User: The target is the YjbR protein from Actinomycetes: MPDSPDVPDDVLERLRALCTALPGVYEEQAWVGTRWLVRKKTFAHVLGISDEYPPAYTREVPYVGDATVLTFRADGDELAALVGTGHPFYKPSWHPQVVGMVVEPDADWDEIAELLTESYCLRAPKKLAAQVSRPGPAEGGPG

The starting design is a 90-residue minibinder: PPLTPAEEEGIAFKEFAAREGDRMDPFDFGEDTIIVVTSLAEVNVEGALRLIRAMHRLGERILRKSRDPDNREDLRVFLRWAERFIRENQ

The predicted pose of the binder on its target:
């Protein structure tokens, strides 16, 4: 099997910290990269990609060269907004709720924390999700 | 040493997947299987088709027994992807 680049240690550690702070989350090695789960359901997956591997990502991500990609779940208006934003987001074709993000050195980690918290809440049992403070689109437009 | 394509065709699905991914379970009905199948198809499309057909059969059996609505929906999504992959590569 071809190789992909490693996820940078600082990115991995930041994602680990965000994900494992949520109730009942555990980490696994994926076929490529690292994923986080609640009750056996993945809500976040980070991996390195090259130009050619893995083709499930390289054929769809609108990016040239080595990259770090984070995938997570979104639905409804949030999904539409993320897809409509374009870069750093893109829409993997294999699942209607999966969104991908190219994680660049200038990534907004507050935004990532919010996105991963929402993804967790889509996957977690309602009782666990109720324990989490949810940042959301409930904020009105500021003046 | 790498296996030839003919040797891969003779290896049982479970044994092949386990040898290639010694630190993870190949029975994921999601991203791991998609990565494996699409990557294998670049060098051995017939092997990829055998693998995804086996996963599809297993997934159909699990769906008949599954009760959890979220698990059922994710499995249906995977099965639809597998059917499309088969159509596009056979």
């Amino acid at each position: 099997m071809p190789d992909s680049p490693d996820v940078p240690d600082d990115v991995l550690e930041r994602l680990r910290a965000l994900c494992t702070a949520l109730p009942g989350v555990y980490e696994e090695q994926a076929w490529v990269g690292t994923r986080w789960l609640v009750r056996k359901k993945t809500f976040a997956h980070v991996l390195g990609i090259s130009d050619e591997y893995p083709p499930a990502y390289t054929r769809e991500v609108p990016y040239v060269g080595d990259a770090t990609v984070l995938t997570f779940r979104a639905d409804g208006d949030e999904l539409a907004a993320l897809v409509g934003t374009g870069h750093p987001f893109y829409k993997p074709s294999w699942h209607p709720q999966v969104v991908g993000m190219v994680v660049e050195p200038d990534a907004d980690w507050d935004e990532i924390a919010e996105l991963l918290t929402e993804s967790y809440c889509l996957r977690a049992p309602k009782k666990l999700a109720a324990q989490v403070s949810r940042p959301g689109p409930a904020e009105g437009g500021p003046g | 040493p790498p296996l030839t394509p003919a040797e891969e065709e003779g290896i049982a699905f479970k044994e092949f997947a386990a040898r290639e991914g010694d630190r993870m379970d190949p029975f994921d009905f999601g991203e791991d299987t998609i990565i494996v199948v699409t990557s294998l198809a670049e060098v051995n499309v017939e092997g990829a088709l055998r693998l995804i057909r086996a996963m599809h059969r297993l997934g159909e059996r699990i769906l008949r027994k599954s009760r959890d609505p979220d698990n059922r929906e994710d499995l249906r999504v995977f099965l639809r992807w597998a059917e499309r992959f088969i159509r596009e590569n056979q």

Where do they meet?

Model: The binder's second helix lies against target Trp31, Pro54, Pro55, Tyr57 and Trp94, and its fourth against Trp94, His95 and Pro96. Acidic binder side chains pair with target Arg35, Lys41, Arg59, Arg73 and Arg123. All structures and binding outcomes here are predictions, with no measurements behind them.

User: What do V36Y and D74Y do?

Model: Computed binding drops sharply. Position 36 still touches target Trp31, but Tyr74 only rests against target His95 and Arg123, giving up aspartate's hydrogen bond to His95 and salt bridges to Arg73 and Arg123. The lost charge is a plausible cause, though the binder also shifts and neither mutation is isolated.

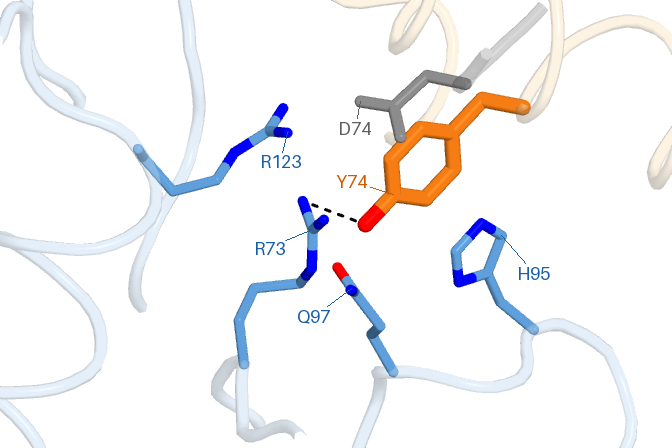
D74Y, with the old side chain gray, the new one orange, and target Arg73, His95, Gln97 and Arg123 blue. Each close-up shows one of several predicted models, with close polar atoms joined by dashes; the text goes by what most predictions agree on, which may be fewer bonds.

User: What about M24L with S39V?

Model: The modelled interaction gets much weaker. Loop position 24 has no lasting target contact either way. Val39 touches target Tyr53 as well as Pro55, but the binder moves, and its Ile35 loses target Val32 and Pro54, which may outweigh the gain.

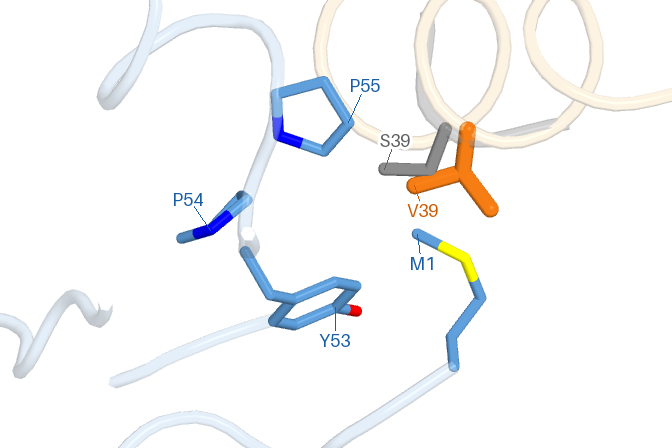
S39V beside target Tyr53, Pro54 and Pro55.

User: And M24L with D28K?

Model: Computed binding goes up greatly, making this the working design. In the second helix, Asp28 only grazes target Arg35, whereas Lys28 lies against it despite their like charges and forms a salt bridge with target Glu28. The binder repositions, bringing its first helix to target Met1 and Pro2. Leu24 still has no stable contact, but an indirect contribution is possible.

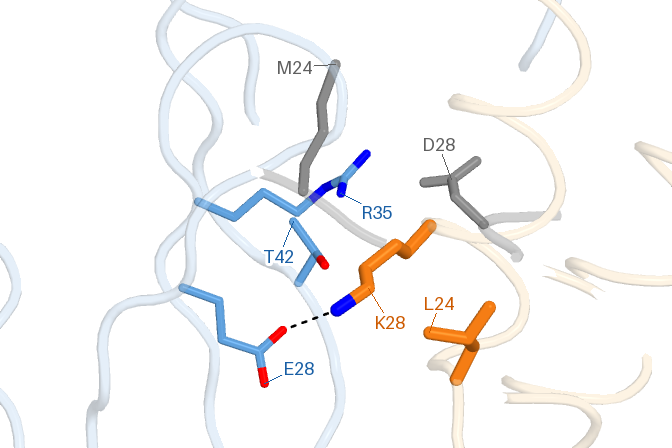
D28K and M24L with target Glu28, Arg35 and Thr42, the old binder overlaid on the new pose.

User: How do A6E and V77Y compare with that?

Model: Predicted binding is essentially unchanged, so neither is kept. Position 6 still skims target Pro2, and Tyr77 covers target His95 and Pro96 as valine does. The larger side chains find no new partners.

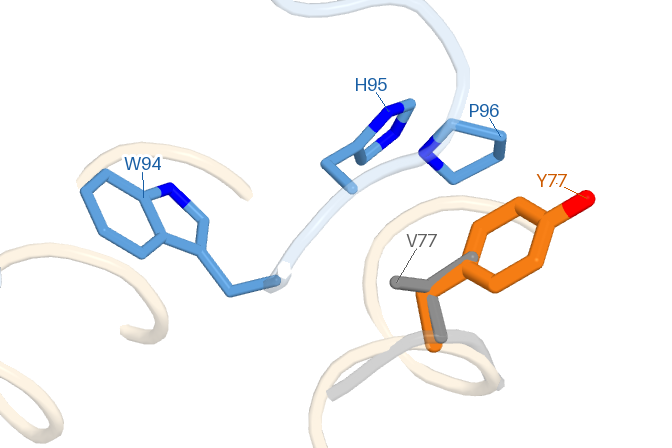
V77Y near target Trp94, His95 and Pro96.

User: What happens with E31L and D70S?

Model: The modelled interaction holds level, and the working design stays. Leu31 gives up glutamate's salt bridge to target Arg35 and hydrogen bonds to His45 and Tyr57, and sits against the Tyr57 and Trp94 rings. Ser70 trades a salt bridge with target Lys41 for a hydrogen bond to Arg123. Gains and losses may cancel.

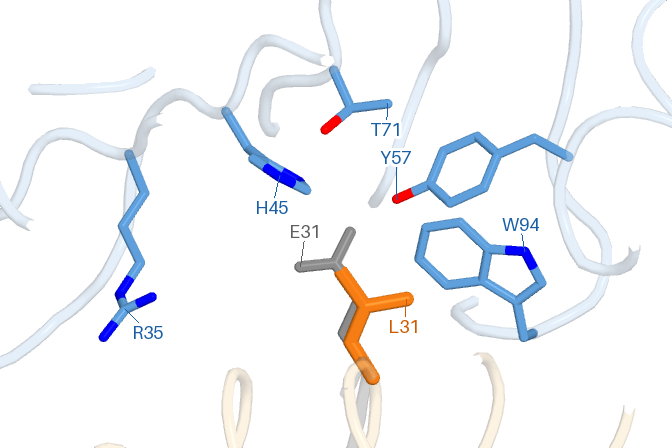
E31L among target Arg35, His45, Tyr57 and Trp94.

User: D25S and I35V?

Model: They are predicted to weaken binding severely. The binder's loop residue Asp25 touches target Lys40 and hydrogen-bonds to Thr42; serine does neither, and binder Phe27 loses target Thr42 and Trp94. Val35 keeps isoleucine's contacts with target Pro54 and Tyr57, so the loop mutation is the likelier cause.

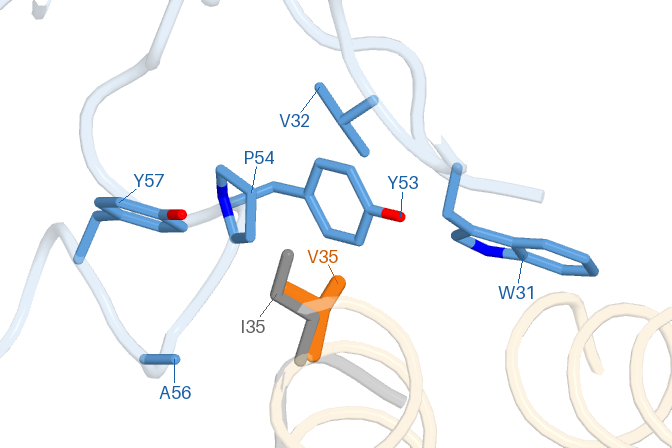
I35V with target Pro54, Tyr57 and their neighbors.

User: How does the F13N, T38W mutant fare?

Model: Computed binding falls steeply. Trp38 presses against target Pro55, Ala56 and Arg59, which threonine hardly reaches. However, Asn13 loses phenylalanine's contact with target Trp31, and binder Pro5 and Glu8 release the target's N-terminus. A loosened first helix could explain the fall.

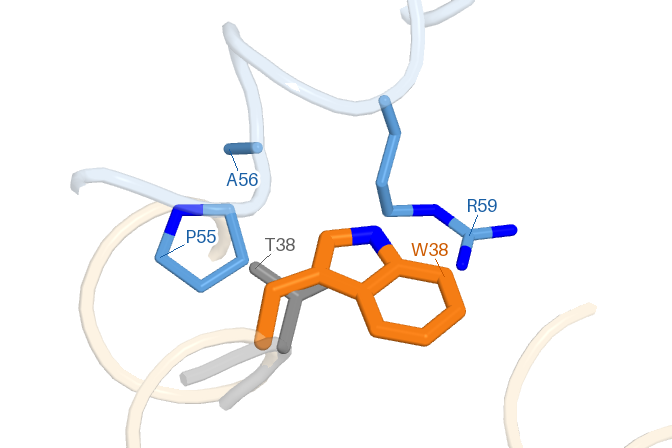
T38W beside target Pro55, Ala56 and Arg59.

User: And E8M with S39T?

Model: There is little change in computed binding, and neither is adopted. Met8 loses glutamate's hydrogen bond to the backbone of target Met1, suggesting that bond is dispensable. Thr39 retains a hydroxyl and, like serine, touches target Tyr53 and Pro55.

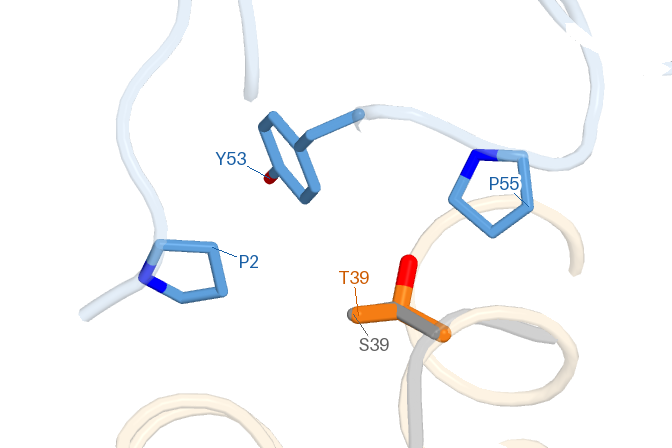
S39T near target Pro2, Tyr53 and Pro55.

User: What if E31L comes with V77I?

Model: The modelled interaction is about as strong as before, so the working design stands. Leu31 again sheds glutamate's polar bonds, this time touching only target Trp94. Ile77 preserves valine's contacts with target His95 and Pro96, as suits a conservative replacement.

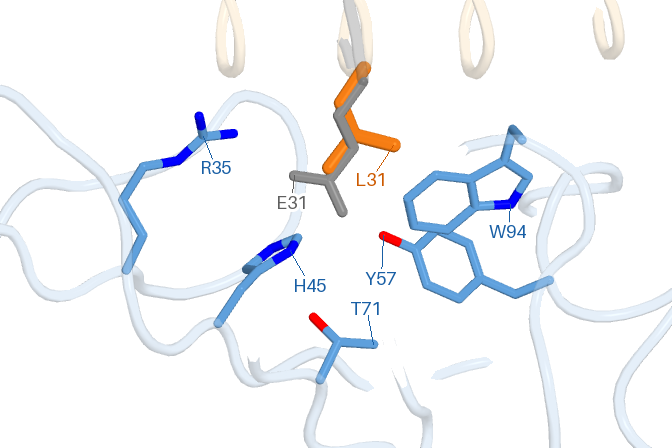
E31L with target Arg35, His45, Tyr57 and Trp94.

User: And E31L with K28D?

Model: Computed binding goes up, and this becomes the working design. The restored Asp28 exchanges lysine's salt bridge to target Glu28 for one to Arg35 and hydrogen-bonds to Thr42, though Glu28's like charge is close. Leu31 lies against target Tyr57 and Trp94. Since both E31L mutants retaining Lys28 show no gain, the positions may cooperate: Asp28 takes over the arginine that binder Glu31 no longer holds.

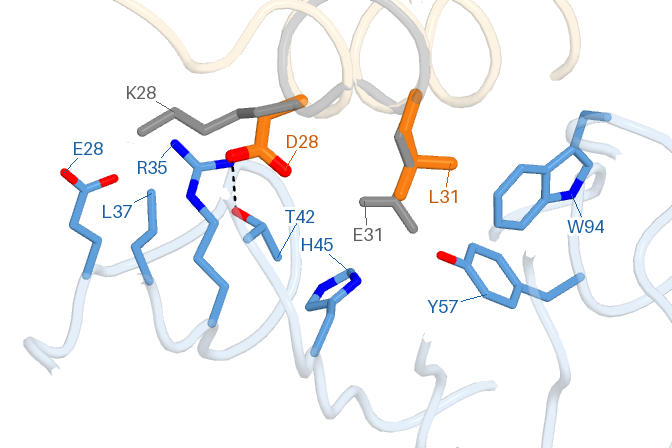
E31L and K28D among target Glu28, Arg35, Thr42, Tyr57 and Trp94.

User: What do D28L and D68P do from there?

Model: The modelled interaction becomes far weaker. Neither new residue keeps hold of the target, so position 28 loses target Arg35 and Thr42, and loop position 68 its salt bridge to target Lys41. Binder Asp25 loses partners too. This basic surface appears to need its acidic counterparts.

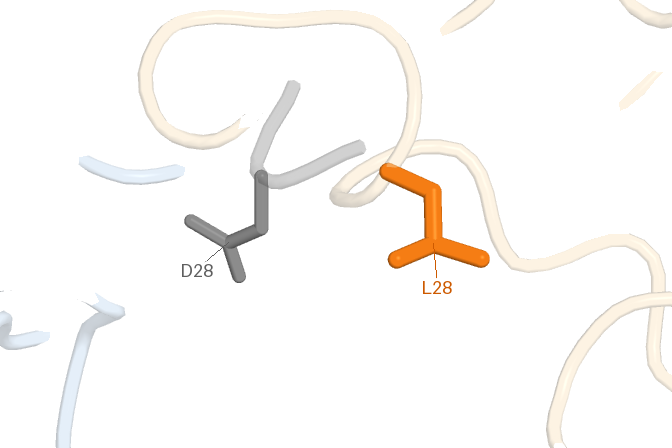
D28L, the old binder overlaid on the new pose, with no target residue near enough to draw.

User: D25M with D70E?

Model: Computed binding goes down. Glu70 preserves the salt bridge to target Lys41, but Met25 abandons aspartate's contacts with target Lys40, Lys41, Thr42 and Arg123. As with serine there, binder Phe27 also loses contacts, suggesting that Asp25 anchors this stretch.

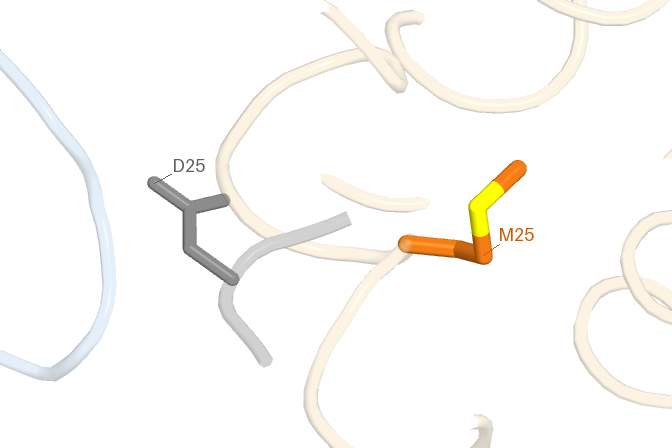
D25M, the old binder overlaid on the new pose, with no target residue within drawing range.

User: How about E9W and F13V?

Model: This pair is predicted to weaken binding. Binder Glu9 touches target Met1 and Pro2 and hydrogen-bonds to Trp31 and Tyr53; tryptophan keeps only Met1. Val13 loses target Trp31, probably because it is shorter than phenylalanine. Either loss could be responsible.

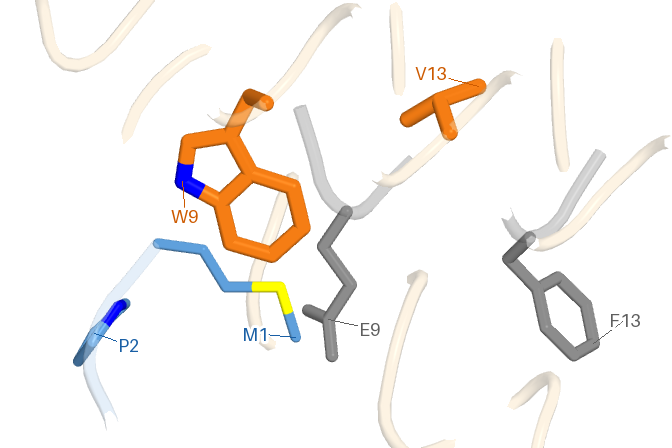
E9W and F13V with target Met1 and Pro2, the old binder overlaid on the new pose.

User: And A6H with F16V?

Model: Predicted binding hardly moves, and neither is carried forward. In the first helix, His6 meets target Pro2 more fully than alanine, while Val16 only brushes target Trp31, where phenylalanine makes firm contact. These effects may be small or may offset each other.

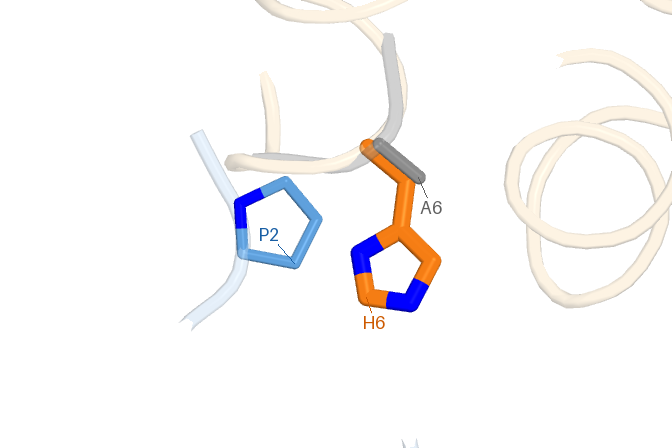
A6H beside target Pro2.

User: What comes of T38M and E42D?

Model: Computed binding stays about level, leaving the working design in place. In the second helix, Met38 extends to target Pro55, Ala56 and Arg59. The shorter Asp42 keeps the salt bridge to target Arg59 but loses glutamate's packing against it and Pro55, so contact seems merely redistributed.

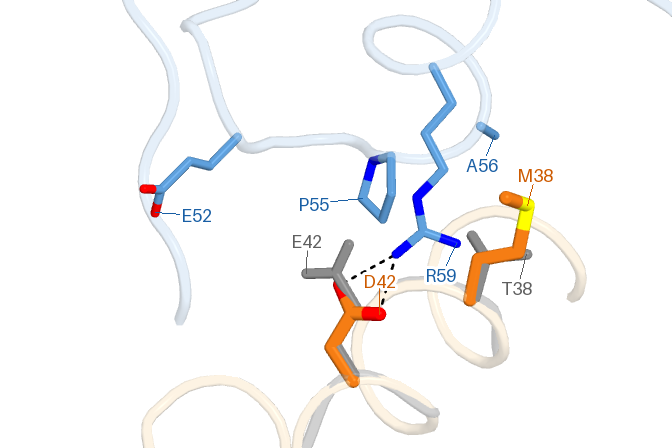
E42D and T38M near target Glu52, Pro55, Ala56 and Arg59.

User: What about E8F and L31I?

Model: The modelled interaction weakens greatly. Phe8 replaces a backbone hydrogen bond to target Met1 with nonpolar contact to Met1 and Pro2, while binder Pro5 and Glu9 lose contacts there. Ile31 keeps target Trp94 but loses Tyr57. Other mutants lose that hydrogen bond or that tyrosine contact without penalty, so phenylalanine's bulk or isoleucine's branching may matter more.

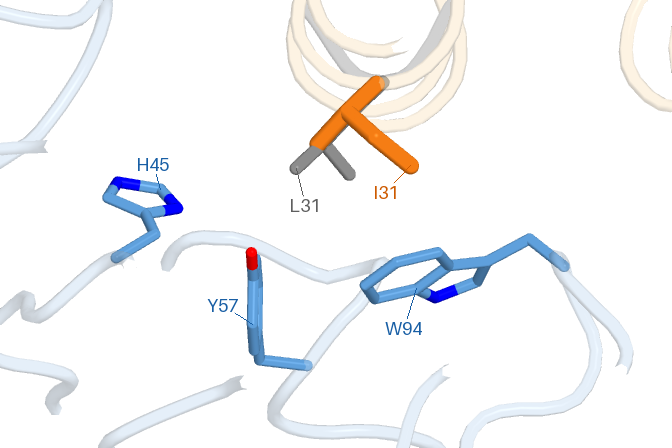
L31I among target His45, Tyr57 and Trp94.

User: Which design ranks highest overall?

Model: The one carrying M24L and E31L, with Asp28 as at the start: PPLTPAEEEGIAFKEFAAREGDRLDPFDFGLDTIIVVTSLAEVNVEGALRLIRAMHRLGERILRKSRDPDNREDLRVFLRWAERFIRENQ

Its computed binding is far stronger than the starting design's, although the contacts do not explain what Leu24 contributes.

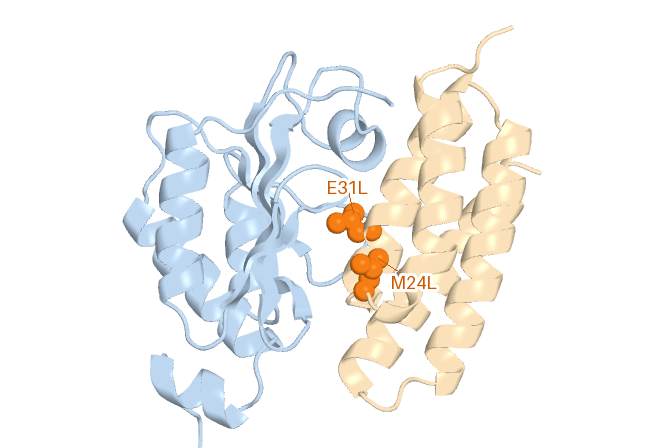
The whole final complex, target pale blue and binder pale orange, with side chains that differ from the start as orange spheres.

User: What does this target want from a binder?

Model: The predictions favor acids facing its basic residues: binder Asp25 and Asp74 at target Arg123, Asp28 and Asp32 at target Arg35, Asp68 at target Lys41, and an acid at position 42 for target Arg59. Position 28 also accepts lysine, which pairs with target Glu28, but aspartate alongside Leu31 ranks higher.

They also favor nonpolar side chains on the target's rings: binder Phe13 on Trp31, binder Phe27, Leu31 and Trp81 on Trp94, and binder Ile35 on Pro54 and Tyr57. Binder Glu9 adds hydrogen bonds, and a small hydroxyl side chain suits position 39. Binder positions 6, 16, 70 and 77 appear more tolerant.

Because the mutations come in pairs, single-residue preferences remain inferences. Still, the predictions argue against removing the acids at binder positions 25 and 74, making 28 and 68 nonpolar together, shrinking Phe13, or adding bulk at the expense of the first helix's contacts.